# Fitting a helical minibinder to a DUF2622 protein

The surface covered by this binder is formed by two helices, a strand and the adjoining loops of a DUF2622 domain-containing protein from the Parcubacteria group. Alanine, leucine, isoleucine and phenylalanine side chains lie there among polar and charged neighbours.

Target sequence: MKSYTVRIELQNSVLGDYEPLHAAMESAGFRKFIISDQGIKYKLPNGEYNISGNFDRATILSLSKNAVTTTNKNAEILVTESSGRTWANLKVIK

The binder is a 69-residue miniprotein whose first two helices face this surface.

Starting binder sequence: SPRERRFEFWVAIFASVLREKMAREGIKSREEISRLVDDFVNSFAEVKGGLSEATIERMKRRLMEKLLQ

The two are predicted to dock like this:
């Protein structure tokens, strides 16, 4: 079980271009939230995604690249394998 | 149907992802590919949630077909 944070910045984006990206990333198993040890969901900043699973870093990058192609946009993609995450001021969701 | 098109679209994407992994790790035998597909689809099903056992098994079968050509 490994945790990944993926940062995606769409190039030449306008309002609404990130909605198709979110849909594609969710379809591939990524989430726009982190779950705390108490089971509380916190919304990640725009362009950031979470996935925890038995995947290697190269596979997570491959999945992310393929999700981005569905947007017809170029993007900068950074995959970080996390040993832990800490945050402040993220919104709680449902 | 739109649902069937989405399924096959994601199967094609996953096949591409797994071909890259096969190339990186030198995976070629049917047995190795079968384990790769099982591991990937089981991991995907766990992170995605809400997939029926029938859908999971169908995805594994379709991926094996694409990877063994």
């Amino acid at each position: 079980m490994k945790s990944y944070t993926v940062r995606i910045e769409l190039q030449n984006s306008v309002l609404g271009d990130y909605e198709p990206l979110h849909a594609a990333m969710e379809s591939a198993g990524f989430r726009k939230f982190i779950i705390s040890d108490q089971g509380i969901k916190y919304k990640l900043p725009n362009g950031e995604y979470n996935i925890s699973g038995n995947f290697d870093r190269a596979t997570i990058l491959s999945l992310s690249k393929n999700a981005v192609t569905t947007t017809n946009k170029n993007a900068e993609i950074l995959v970080t394998e996390s040993s832990g995450r800490t945050w402040a001021n993220l919104k709680v969701i449902k | 149907s739109p649902r069937e098109r989405r399924f096959e679209f994601w199967v094609a994407i996953f096949a591409s992802v797994l071909r890259e992994k096969m190339a990186r790790e030198g995976i070629k035998s049917r047995e190795e590919i079968s384990r790769l597909v099982d591991d990937f689809v089981n991991s995907f099903a766990e992170v995605k949630g809400g997939l029926s056992e029938a859908t999971i098994e169908r995805m594994k079968r379709r991926l094996m077909e694409k990877l063994l050509q």

All structures and outcomes below come from a structural model, so they are probable effects that no experiment has confirmed. Each round makes one swap in the parent, meaning the best design so far, and compares the variant with it.

## The centre and the outskirts

Round 1 puts aspartate in place of Val17 in the binder's first helix, and predicted affinity falls sharply. In the parent, the valine rests against target Ser62 and Leu63. With aspartate, the binder cannot be placed reliably on the target. A likely reason is that a carboxylate must shed water to sit beside leucine, which offers no polar partner in return. Valine stays.

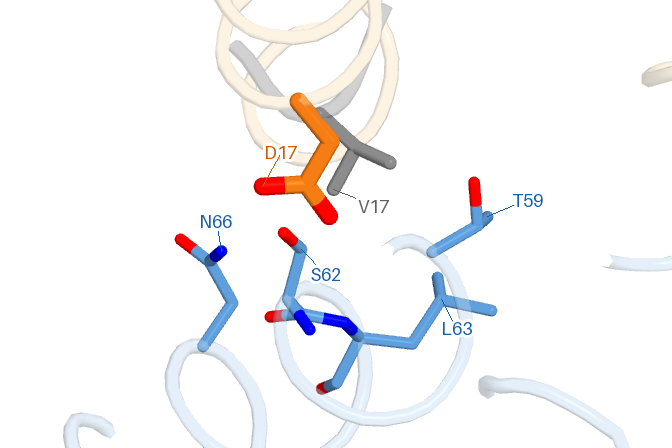
Aspartate in place of binder Val17, overlaid on the parent's pose near target Ser62 and Leu63, with the old side chain gray, the new one orange and target residues blue. Each close-up shows one of several predicted models, with close polar atoms joined by dashes; only those that persist from model to model count as bonds in the text.

With glutamine in place of Glu53, round 2 scores about level with the parent. This position belongs to the binder's third helix, and neither side chain keeps up any contact with the target. Its charge appears to matter little, and the swap is not kept.

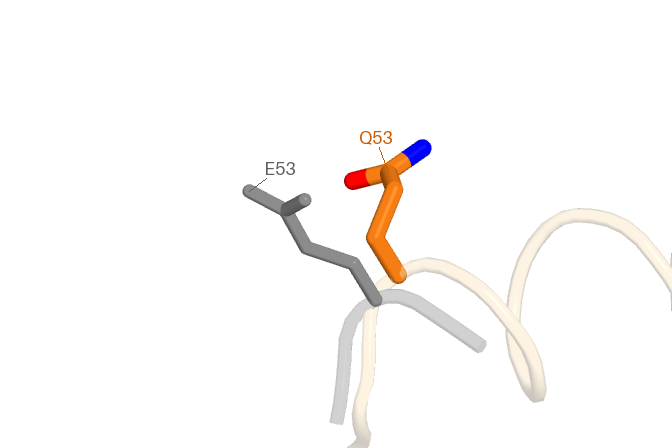
Glutamine in place of binder Glu53, with no target residue near enough to be drawn.

Serine in place of Lys48, in round 3, leaves predicted affinity essentially unchanged. The lysine, on the binder's second helix, hydrogen-bonds to the backbone of target Glu26, while its own backbone bonds to target Arg31. Serine only grazes Arg31. The lost bonds may be worth little because water can satisfy the same groups. The parent retains lysine.

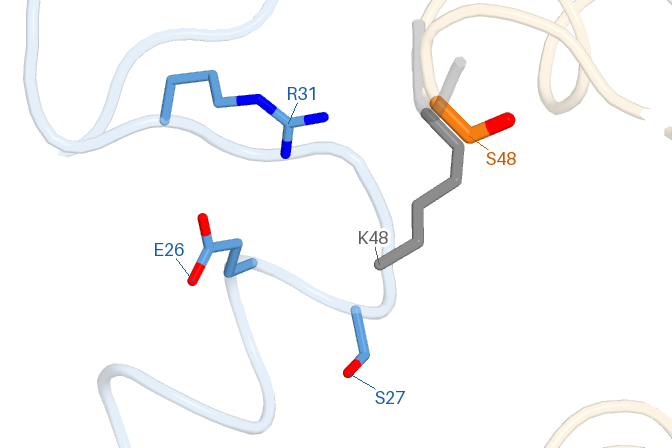
Serine in place of binder Lys48, beside target Glu26, Ser27 and Arg31.

## Around the target's Phe55 and Asp56 loop

Round 4 tries proline in place of Arg24, and the variant scores far below the parent. From the binder's first helix, the arginine forms a salt bridge with target Asp56 and leans on Ala58. Proline makes no lasting contact. Binder Glu25 also ceases to lie near target Asp56, but any relief from their repulsion is evidently too small to compensate. Because proline lacks a backbone amide hydrogen, it may disturb the helix as well. The swap is dropped.

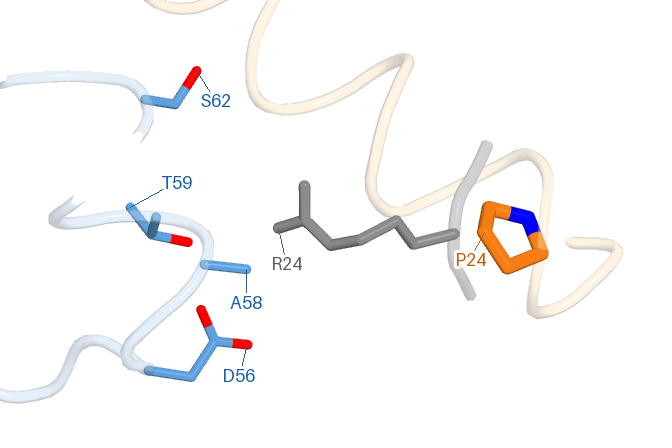
Proline in place of binder Arg24, near target Asp56, Ala58, Thr59 and Ser62.

In round 5, histidine in place of Phe40 is expected to reduce affinity greatly. The phenylalanine extends from the binder's second helix to target Phe55 and Thr59, and the variant has no dependable bound arrangement. Histidine is also aromatic, but it is smaller and much more polar, so the site probably needs a hydrophobic surface more than a ring as such. Phenylalanine remains.

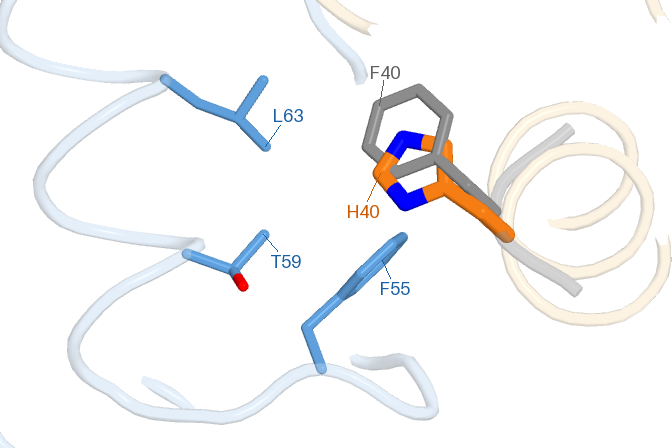
Histidine in place of binder Phe40, with target Phe55, Thr59 and Leu63.

Round 6 places glutamate in place of Arg24, and predicted affinity decreases steeply. The contacts with target Asp56 and Ala58 disappear, and binder Val17 loses touch with target Leu63. Glutamate suits a helix well, but it brings a negative charge to a region that already holds target Asp56 and binder Glu25. Both replacements at position 24 lose the arginine's contacts, which may be their shared cost, with repulsion an added burden here. Arginine is retained.

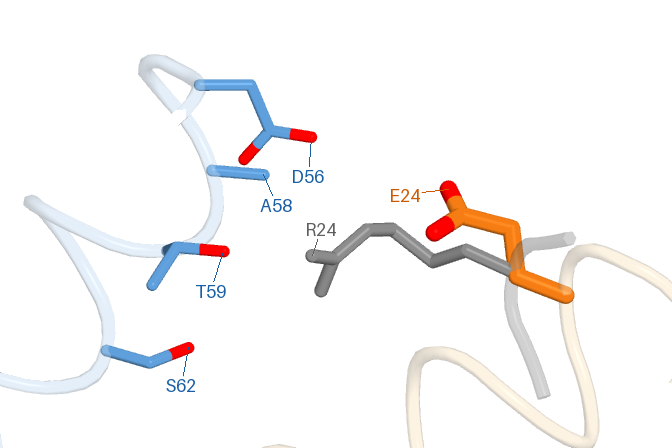
Glutamate in place of binder Arg24, near target Asp56, Ala58, Thr59 and Ser62.

## Behind and along the binding face

Round 7 introduces alanine in place of Leu36, and predicted affinity rises. Neither residue, on the binder's second helix, holds a contact with the target. Elsewhere, binder Phe9 comes to rest against target Ser27, while binder Trp10 loses its packing there. A smaller side chain might let the helices settle differently, but the contacts do not clearly explain the gain. The Ala36 variant becomes the parent.

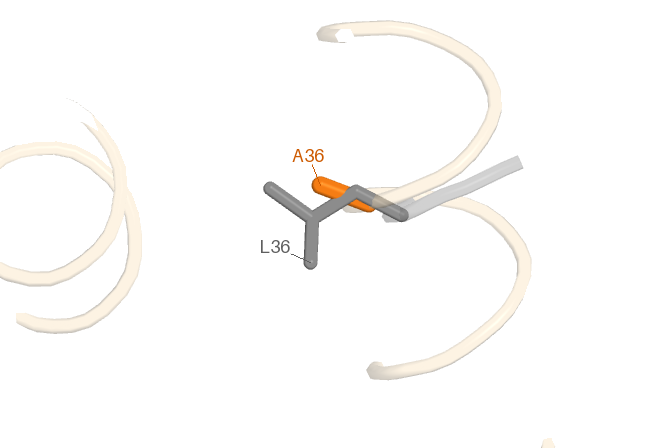
Alanine in place of binder Leu36, with no target residue close enough to appear.

Asparagine in place of Ser16 scores above this new parent in round 8. Both side chains hydrogen-bond from the binder's first helix to target Asn66, so the partner is unchanged. Asparagine reaches farther and carries separate donor and acceptor groups, which could give the bond a better geometry, although that is only an inference. Asn16 is carried forward with Ala36.

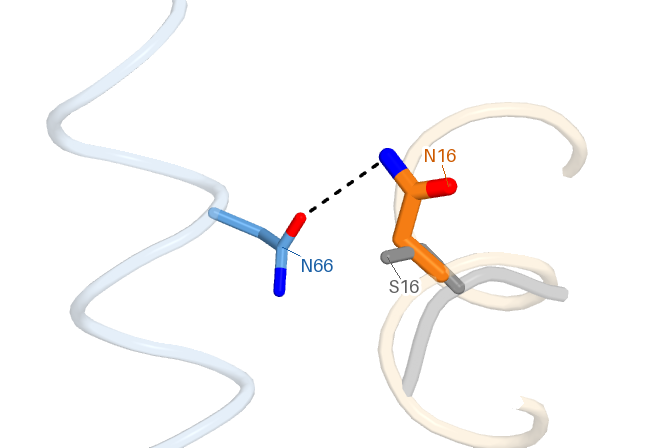
Asparagine in place of binder Ser16, next to target Asn66.

Round 9, with lysine in place of Phe14, brings a large fall in predicted affinity. The phenylalanine, on the binder's first helix, lies against target Leu63, whereas the lysine variant finds no convincing position on the target. As in round 1, a charge replaces a hydrophobic partner of this leucine. Losing the ring and burying the charge are both plausible costs, and Phe14 stays.

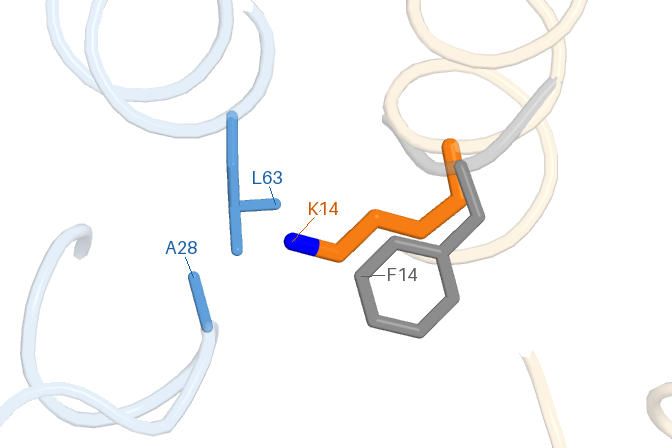
Lysine in place of binder Phe14, overlaid on the parent's pose beside target Ala28 and Leu63.

## The second helix and the target's strand

Glutamate in place of Ser43 makes no appreciable difference to predicted affinity in round 10. The binder's serine hydrogen-bonds to the backbone of target Asn54 and sits against Asn54 and Phe55. Glutamate preserves these interactions and also reaches target Gly53. An added contact need not be a net gain, perhaps because a long side chain gives up freedom to make it. Serine is kept.

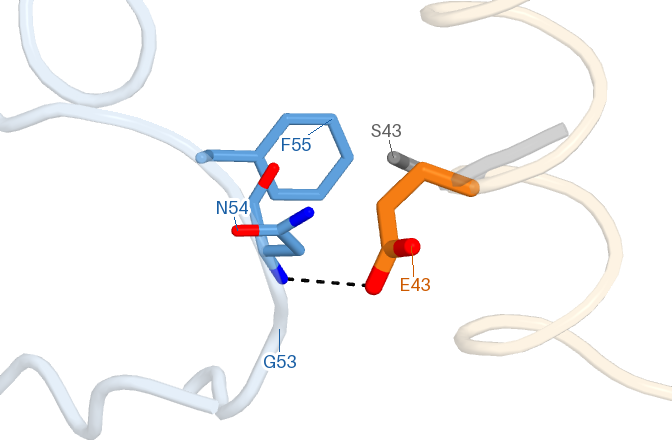
Glutamate in place of binder Ser43, along target Gly53, Asn54 and Phe55.

In round 11, histidine in place of Val47 scores far below the parent. The binder's valine nestles among target Gly29, Ile51 and Phe55. Histidine still meets Ile51 and forms hydrogen bonds to the backbones of Gly29 and Ser52, but it gives up the packing against Gly29 and Phe55. Binder Ser43 also stops resting on target Asn54. The new bonds apparently cannot replace a compact hydrophobic fit, and the swap is discarded.

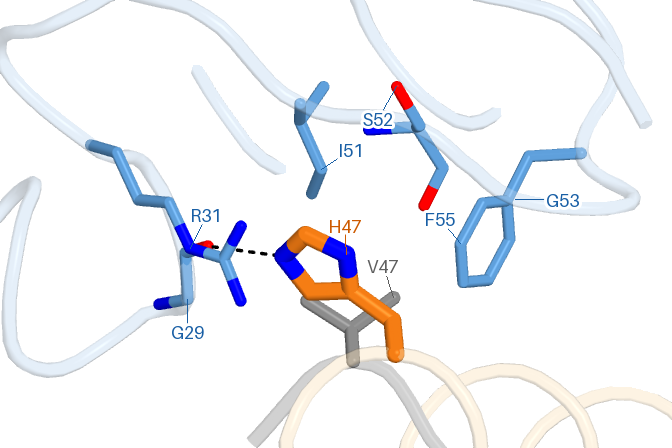
Histidine in place of binder Val47, among target Gly29, Ile51, Ser52 and Phe55.

Round 12 tests histidine in place of Ser43, and predicted affinity holds about steady. Histidine maintains the bond to the backbone of target Asn54 and the contacts with Asn54 and Phe55, though binder Val47 loses its own contact with Phe55. Three quite different residues perform alike here, which suggests a tolerant position. The parent is unchanged.

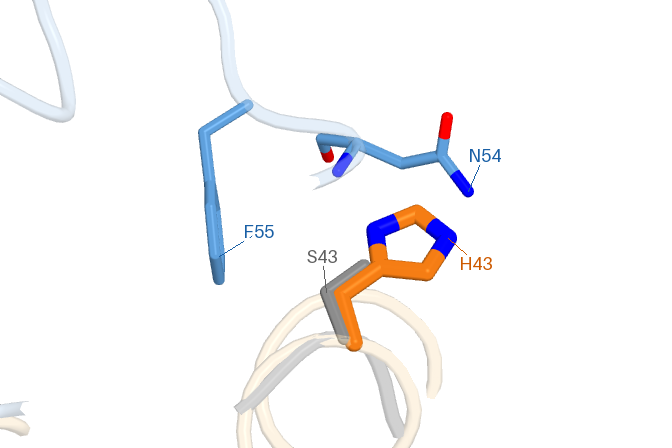
Histidine in place of binder Ser43, beside target Asn54 and Phe55.

## The first helix and the target's helical face

With glutamine in place of Glu20 in round 13, predicted affinity decreases. In the current parent, this first-helix glutamate hydrogen-bonds to target Ser62 and Asn66, and glutamine bonds to the same pair. The two side chains are nearly identical in shape, so charge is the likely difference: a carboxylate generally accepts stronger hydrogen bonds than a neutral amide. Glutamate stays.

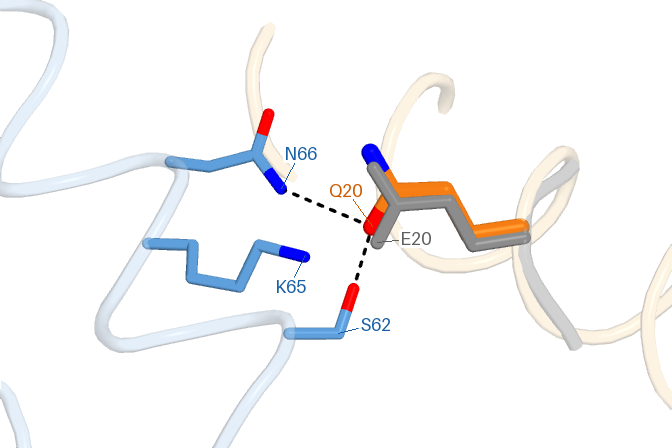
Glutamine in place of binder Glu20, facing target Ser62, Lys65 and Asn66.

Phenylalanine in place of Glu20, the swap in round 14, is expected to reduce affinity severely. The ring cannot make the glutamate's hydrogen bonds and only brushes target Ala58 and Ser62. Binder Arg24 regains its salt bridge to target Asp56, which the current parent lacks, while binder Ser43 loses its packing against target Asn54. Together with round 13, this suggests that losing the charge is costly and losing the hydrogen bonds as well is more so. The variant is set aside.

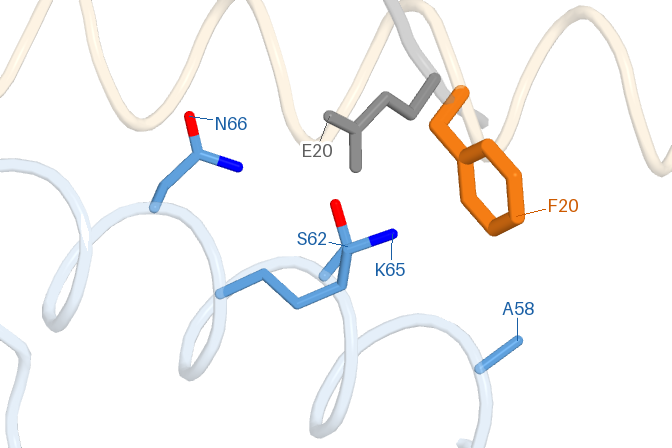
Phenylalanine in place of binder Glu20, near target Ala58, Ser62, Lys65 and Asn66.

Round 15 puts methionine in place of Ile13, and predicted affinity increases. The isoleucine, on the binder's first helix, touches target Asn66. Methionine keeps that contact and extends to target Ala67. Its longer, unbranched chain probably reaches a piece of nonpolar surface that isoleucine cannot. Met13 joins the parent.

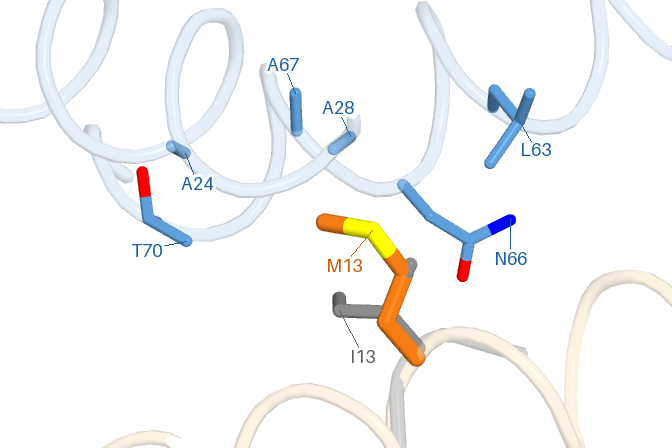
Methionine in place of binder Ile13, among target Ala24, Ala28, Leu63, Asn66, Ala67 and Thr70.

In round 16, phenylalanine in place of Val17 scores far below the parent. The binder's valine fits against target Ser62 and Leu63, but with the ring no trustworthy complex emerges. Phenylalanine is hydrophobic, so crowding is the probable cause. Read alongside the aspartate of round 1, the result implies that this position needs a side chain both small and nonpolar. Valine is retained.

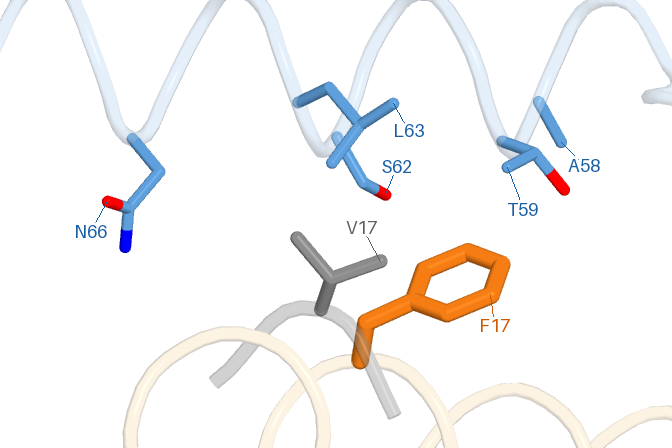
Phenylalanine in place of binder Val17, with target Ala58, Thr59, Ser62, Leu63 and Asn66.

## The whole interface

The best design is the parent established in round 15. It carries methionine in place of Ile13, asparagine in place of Ser16 and alanine in place of Leu36. It scores far above the starting design, and its interface is modelled with confidence.

Final binder sequence: SPRERRFEFWVAMFANVLREKMAREGIKSREEISRAVDDFVNSFAEVKGGLSEATIERMKRRLMEKLLQ

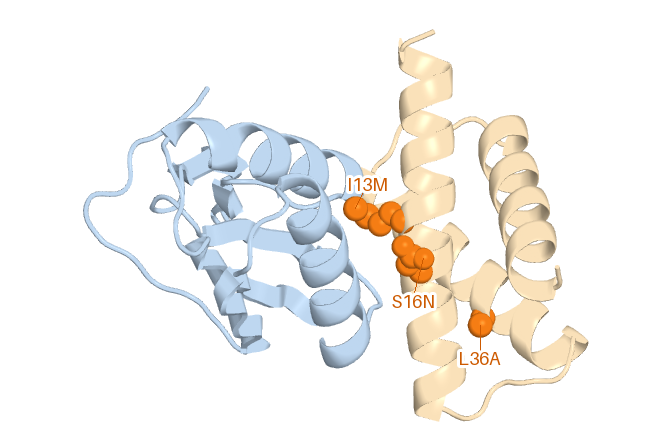
The final complex, with the target pale blue, the binder pale orange and the changed side chains Met13, Asn16 and Ala36 as orange spheres.

The predictions favor a closely fitted hydrophobic centre. Binder Phe14, Val17 and Phe40 gather around target Leu63, while binder Phe40 and Val47 cover target Phe55. Large nonpolar rings suit positions 14 and 40, compact nonpolar side chains suit 17 and 47, and a long, flexible one at 13 reaches target Ala67. Binder Phe9, Trp10 and Phe44 extend the interface around target Ser27 and Ala28, though no swap tests them.

Around this centre, the model prefers particular polar residues on the binder: asparagine at 16 for target Asn66, glutamate at 20 for target Ser62, and arginine at 24. That arginine lies against target Ala58 in the final design, without its earlier salt bridge. Away from the target, alanine is favored over leucine at binder position 36, while positions 43, 48 and 53 tolerate the replacements tried.

The changes to avoid, because they are expected to reduce affinity, are charged or polar groups in the hydrophobic centre, a bulky ring at 17, loss of the carboxylate at 20, and proline or a negative charge at 24.